Editing a nanobody against a STAS domain-containing protein

The chemical problem at this site is covering two different surfaces with one binder. The target, a STAS domain-containing protein, presents a helix where acidic side chains sit among nonpolar ones, and beside it a strand with a mix of polar, basic and aliphatic groups. Burying a polar group costs it its water, so a binder generally has to offer something in exchange.

Target sequence: MVRINTLNRCGRTVTLELMGYINKTEFDILYDCLQSHVEEGVKEVCIVANEVRSISPLLERDAIRLGQLGLTLRFQQLPSSIQRSLEIWGLEEWIDDE

Starting nanobody: EVQLVESGGGLVQPGGSLRLSCAASGVTSSHNIMGWFRQAPGKGREFVATHYSSEEVTRTNYADSVKGRFTISRDNAGNSVYLQMNSLRAEDTAVYYCLFLDLGSGSNNYHYVYWGQGTQVTVSS

All structures and binding effects here are computed rather than measured, and may be mistaken. Numbering runs sequentially along each chain, with no antibody scheme, and every edit is in the binder.

The starting design is the first lead. Its CDR2 meets target D32, S36 and E40 on the helix, its framework residues F37 and W115 cover target T25 and I29, and its CDR3 reaches toward the strand.

Candidate 1 changes CDR3: G to E at position 104, S to D at 105, S to W at 107 and Y to L at 110. The old residues only graze the target strand, the first two at T6 and the others at N5 and R3. In this variant, predicted recognition of the target is poorer. No reliable bound arrangement emerges, and such faint original contacts do not explain why.

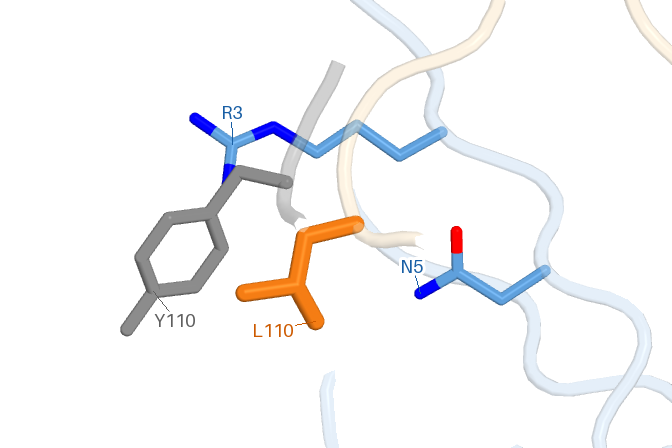
Y to L at position 110 near target R3 and N5, with the old side chain gray, the new one orange and target residues blue. Dashes in these pictures mark polar contacts in a single prediction; some don't hold up in repeat predictions, and the text doesn't count them.

Candidate 2 makes Y to Q at position 52 in CDR2 and L to V at 99 in CDR3. Y52 lies against target S36 and E40 and hydrogen-bonds to E40, while L99 rests on target I29. The change seems to hurt predicted binding. The binder cannot be placed with confidence, possibly because both smaller side chains cover less of the helix.

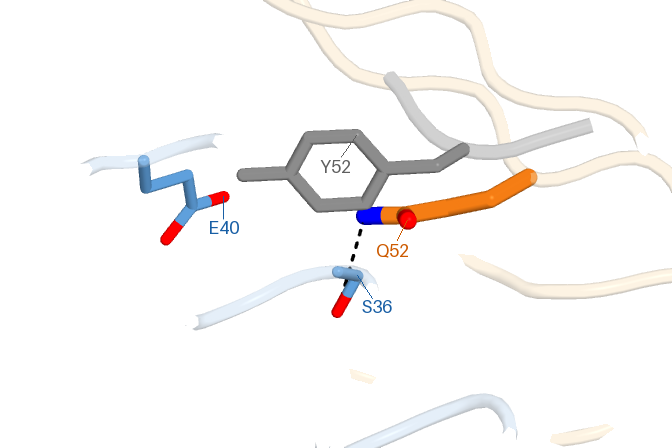
Y to Q at position 52, beside target S36 and E40.

Candidate 3 pairs Y to F at position 52, the partner of target S36 and E40, with L to P at 101, a CDR3 residue touching target C33. Given these edits, the model would expect diminished binding. The complex is uncertain. Phenylalanine lacks the hydrogen-bonding hydroxyl and proline restricts the backbone, so either could be responsible.

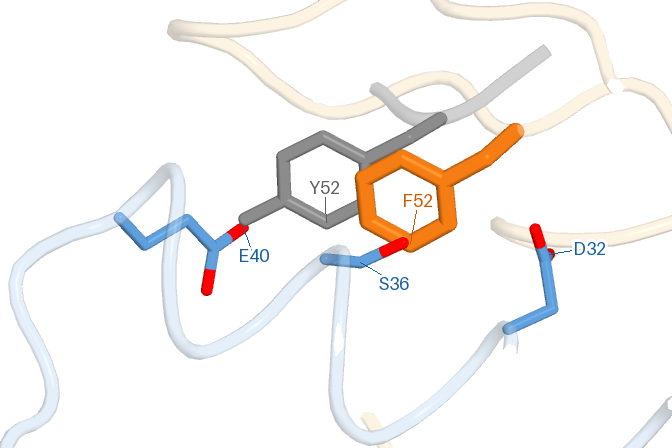
Y to F at position 52, with target D32, S36 and E40.

Candidate 4 makes Y to R at position 110 and H to N at 111, two CDR3 residues that just brush target R3. In this binder, the pair greatly boosts predicted binding, and it becomes the current lead. R110 remains marginal, but N111 hydrogen-bonds to target R3. An amide oxygen suits arginine's donors, which may explain the gain, though neither edit is tested alone.

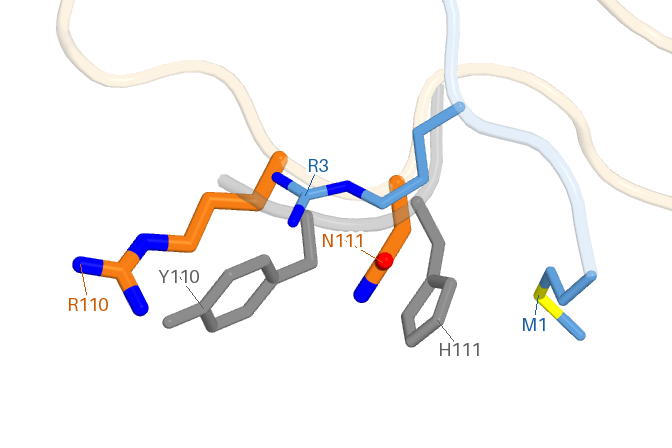
Y to R at position 110 and H to N at 111, near target M1 and R3.

Candidate 5 carries Y to H at position 52, G to P at 104, N to D at 109 and Y to F at 112. Y52 bonds to target E40 and G104 skims T6. N109 makes a backbone hydrogen bond with target N5, while Y112 sits against I4 and N5 and bonds to the latter. When these edits are applied, modelled contact with the target should weaken sharply. No dependable pose results, perhaps because helix and strand contacts are disturbed together.

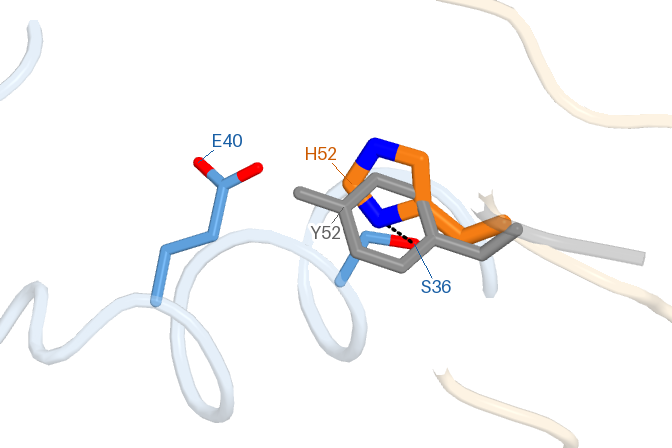
Y to H at position 52, beside target S36 and E40.

Candidate 6 makes V to I at position 57 in CDR2 and G to E at 104. V57 hardly reaches target E39 and E40, and G104 grazes target T6. These edits yield a binder predicted to be tighter, and both pass into the current lead. I57 now rests against the two target glutamates, while E104 stays peripheral. Isoleucine's extra carbon plausibly reaches their nonpolar stems, although its contribution is not isolated.

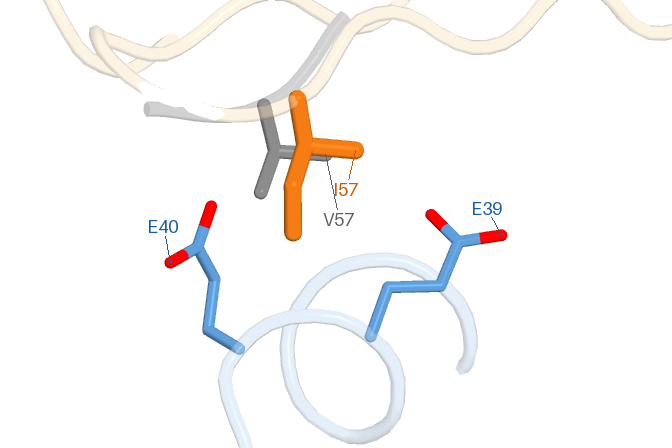
V to I at position 57, with target E39 and E40.

Candidate 7 combines Y to D at position 52, facing target S36 and E40, with G to S at 106, which lightly touches target T6 and L7. Predicted recognition is far poorer in this variant. Its placement is unreliable, but a likely problem is replacing a hydrogen-bond partner of target E40 with a like charge.

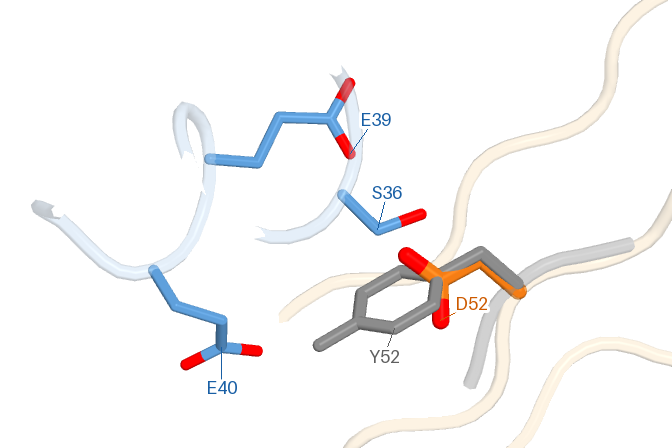
Y to D at position 52, overlaid on the earlier design's pose with target S36, E39 and E40.

Candidate 8 makes T to H at position 50 in CDR2 and L to R at 103 in CDR3. T50 touches and hydrogen-bonds to target D32, and L103 leans on target H37. The change seems to hurt predicted binding badly. No clear complex forms in the model. Histidine may crowd the space threonine fills, or arginine may be costly to bury.

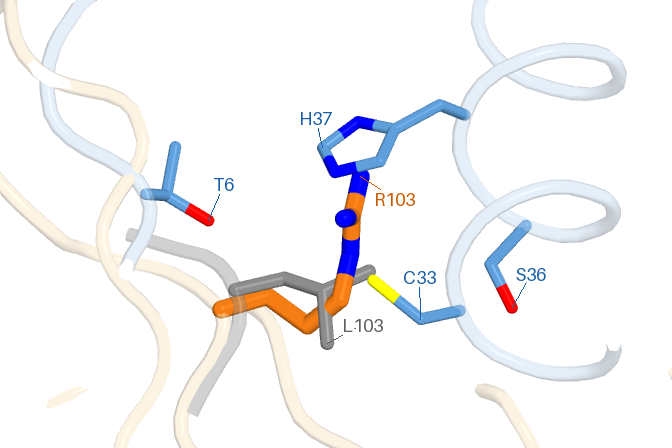
L to R at position 103, overlaid on the earlier design's pose with target T6, C33, S36 and H37.

Candidate 9 makes R to K at position 59 in CDR2 and Y to S at 112. R59 forms salt bridges with target D32 and E39, hydrogen-bonds to S36 and the D32 backbone, and lies along Q35 and E39. Y112 only brushes target N5 in the current lead. Given these edits, the model would expect much diminished binding. K59 merely rests on target E39, while S112 gains hydrogen bonds to target N5 and the I4 backbone. Lysine keeps the charge but probably cannot bridge several partners as arginine's broad guanidinium does.

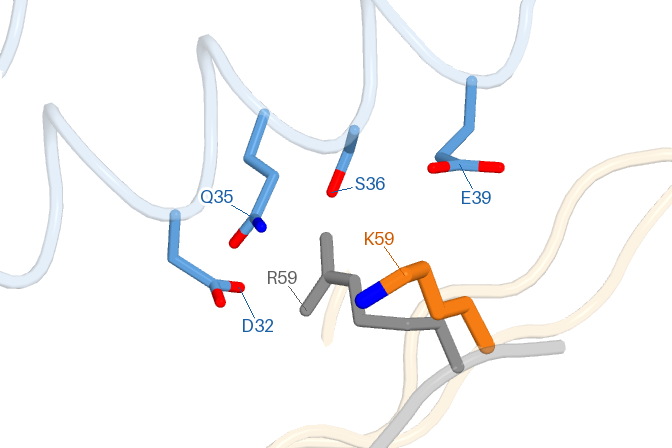
R to K at position 59, among target D32, Q35, S36 and E39.

Candidate 10 makes D to I at position 102 and L to F at 103. D102 grazes target T6, and L103 contacts target H37. In this binder, the pair strongly reduces predicted binding. I102 finds no stable partner, though F103 spreads over target C33, S36 and H37. Elsewhere, binder E56 ends up near target E40 and binder R110 near target R3, so repulsion may outweigh the added packing.

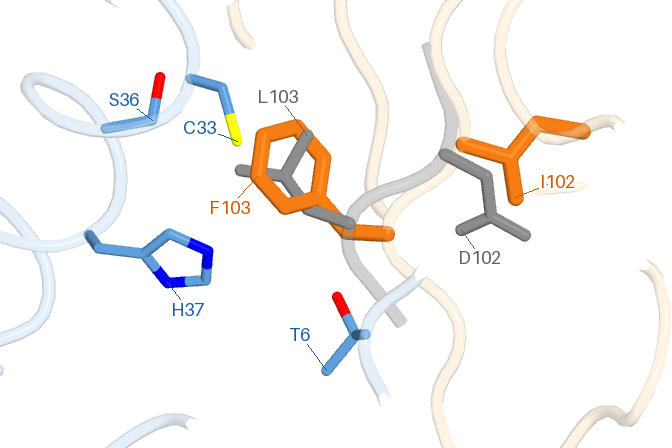
L to F at position 103 and D to I at 102, with target T6, C33, S36 and H37.

Candidate 11 makes T to I at position 50 and L to I at 101. T50 bonds to target D32, and L101 spans target I4 and C33. With these edits applied, modelled contact should weaken greatly. The pose is unresolved. Like the earlier histidine, isoleucine removes the small hydroxyl beside target D32, and branching nearer the backbone at 101 may also fit poorly.

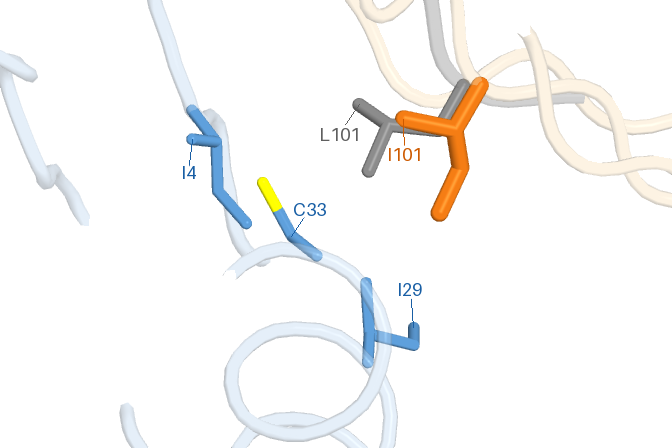
L to I at position 101, with target I4, I29 and C33.

Candidate 12 makes Y to F at position 112 and V to F at 113. Y112 skims target N5, while V113 nestles among target V2, I4 and I29. These edits yield a binder predicted to be far looser. No trustworthy arrangement appears, possibly because a phenyl ring overfills the spot where strand meets helix.

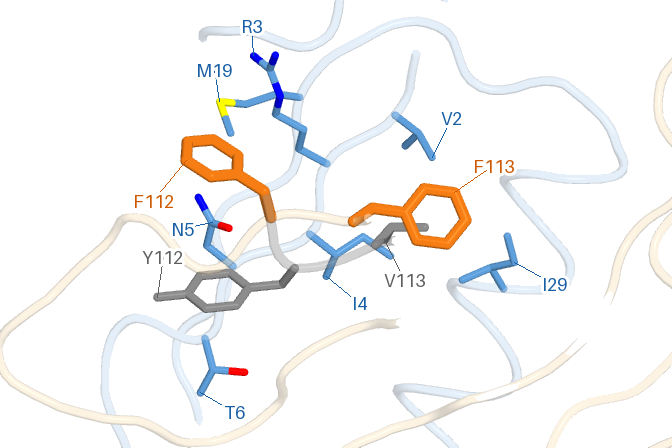
V to F at position 113 and Y to F at 112, with target residues including V2, I4, N5 and I29.

Candidate 13 carries S to D at position 54, L to Q at 99, E to R at 104 and G to P at 106. S54 in CDR2 hydrogen-bonds to target E40, L99 covers target I29, and the other two brush the strand around T6. Predicted recognition is much poorer in this variant, and its geometry is uncertain. An acid beside target E40 and a polar amide against I29 are both plausible causes.

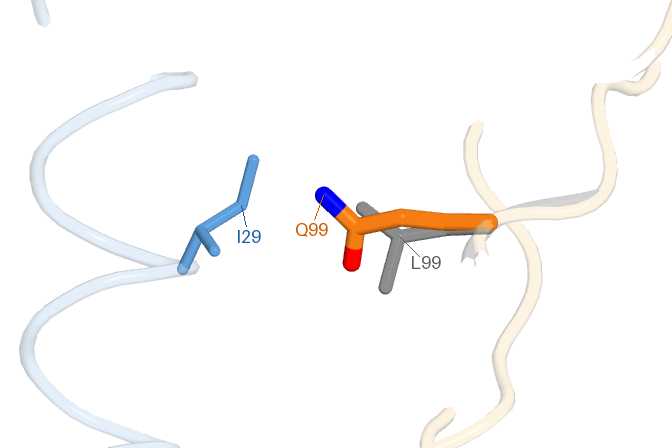
L to Q at position 99, overlaid on the earlier design's pose with target I29.

Candidate 14 makes R to K at position 59, S to Y at 105, N to T at 111 and V to Q at 113. On the target, R59 bridges D32 and E39, S105 touches T6 and N8, N111 bonds to R3, and V113 meets V2, I4 and I29. The change seems to hurt predicted binding severely. Without a credible pose the cause is unclear, but losing both arginine's network and valine's nonpolar fit could account for it.

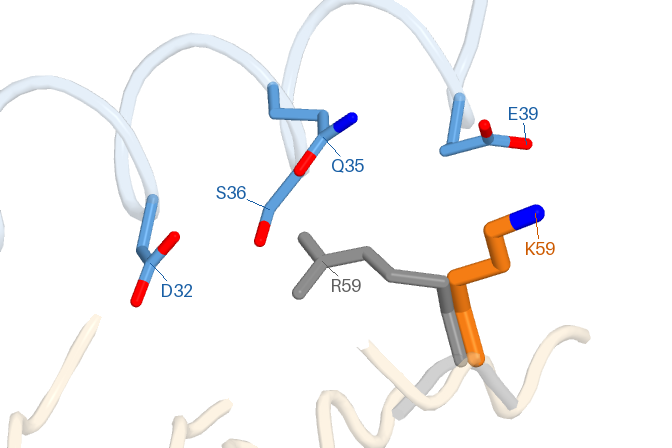
R to K at position 59, facing target D32, Q35, S36 and E39.

Candidate 15 makes I to D at position 33 in CDR1, Y to G at 52, R to K at 59 and S to T at 105. I33 covers target D32 and C33, Y52 and R59 engage the helix acids, and S105 touches target T6 and N8. Given these edits, the model would expect greatly diminished binding. It cannot settle on a placement, perhaps because the acidic helix loses partners while facing an extra negative charge.

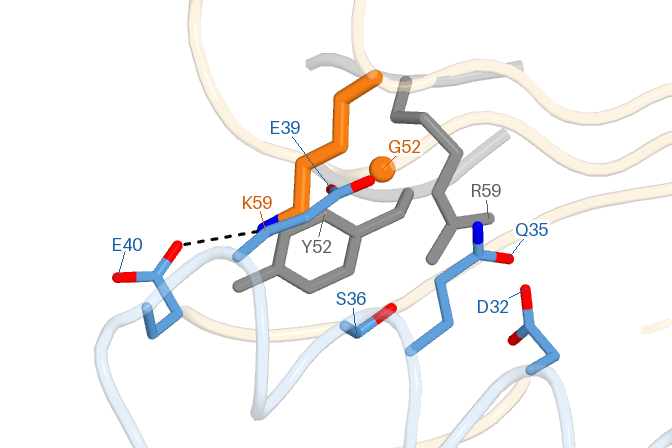
R to K at position 59 and Y to G at 52, with target D32, Q35, S36, E39 and E40.

Candidate 16 makes H to S at position 31 in CDR1, S to P at 105, G to S at 106 and S to P at 107. H31 grazes target E40, S105 rests on target T6 and N8, G106 skims target T6 and L7, and S107 has no regular partner. In this binder, the set boosts predicted binding, and all four edits join the current lead. P105 keeps serine's contacts, S106 brushes target T6, and S31 and P107 make no lasting contact. These contacts do not explain the gain, though the prolines may hold the loop in a useful shape.

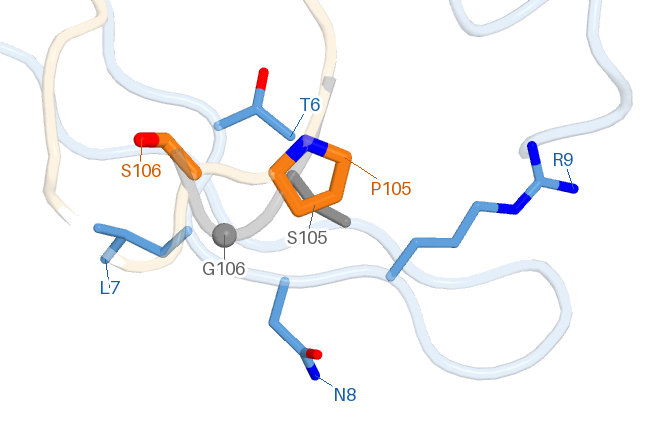
S to P at position 105 and G to S at 106, along target T6, L7, N8 and R9.

Candidate 17 makes L to M at position 101, E to Q at 104, N to Y at 111 and Y to W at 112. L101 touches target I4 and C33, and E104 grazes T6. In the current lead, N111 bonds to target N5 through both backbone and side chain, while Y112 lies against target R3 and bonds to it. When these edits are applied, modelled contact should weaken. Y111 keeps only the backbone bond, W112 keeps only the packing, and Q104 stays marginal. M101 adds target I29, but binder I33 loses target C33 and binder W115 loses target T25. The missing hydrogen bonds and packing may outweigh methionine's reach.

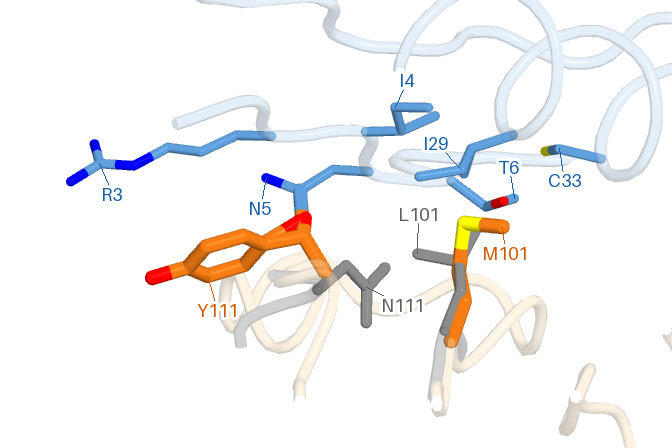
L to M at position 101 and N to Y at 111, with target residues including I4, N5, I29 and C33.

Candidate 18 makes I to H at position 33 and Y to N at 52. I33 sits on target D32 and C33, and Y52 on target S36 and E40. These edits yield a binder predicted to be much looser. No convincing complex emerges. Histidine may pack less well than isoleucine, and asparagine probably lacks tyrosine's reach.

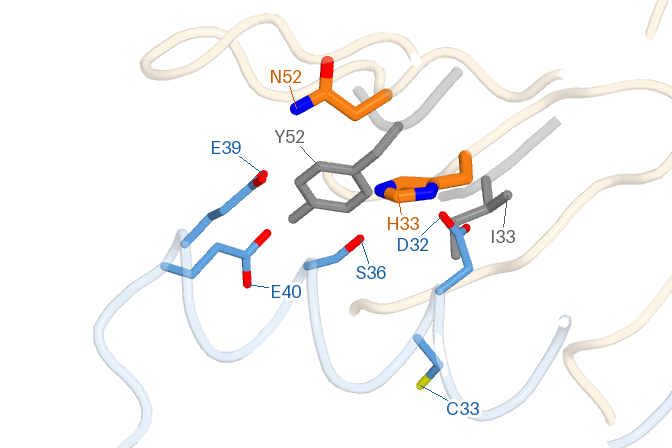
I to H at position 33 and Y to N at 52, with target D32, C33, S36, E39 and E40.

The best design overall is candidate 16, which includes the edits of candidates 4 and 6. It is predicted to bind far better than the start, with a confidently modelled interface.

Final sequence: EVQLVESGGGLVQPGGSLRLSCAASGVTSSSNIMGWFRQAPGKGREFVATHYSSEEITRTNYADSVKGRFTISRDNAGNSVYLQMNSLRAEDTAVYYCLFLDLEPSPNNRNYVYWGQGTQVTVSS

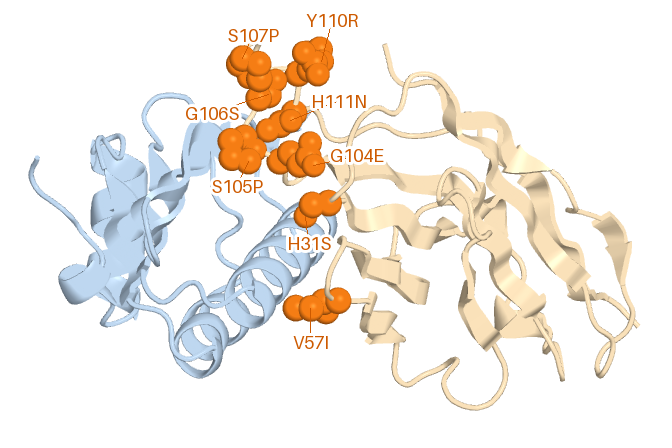
The whole final complex, with the target pale blue, the binder pale orange and side chains that differ from the start as orange spheres.

Along the target's acidic helix, the predictions favor well-placed hydrogen-bond donors: binder R59 between target D32 and E39, binder T50 and N61 at D32, and binder Y52 and S54 at E40, with binder I57 packed alongside. Every candidate replacing Y52, R59 or T50 fares worse, though always with other edits present.

For the nonpolar surface around target I4, I29 and C33, they favor aliphatic binder residues I33, L99, L101, L103 and V113, flanked by aromatic F37 and W115. At the strand they favor binder N111 and Y112 bonding to target N5 and R3, and a proline-containing loop nearby. The predicted gains come from editing the lightly engaged rim. They argue against adding acids opposite the helix, treating lysine as a substitute for arginine, or putting bulkier or polar groups into the aliphatic core.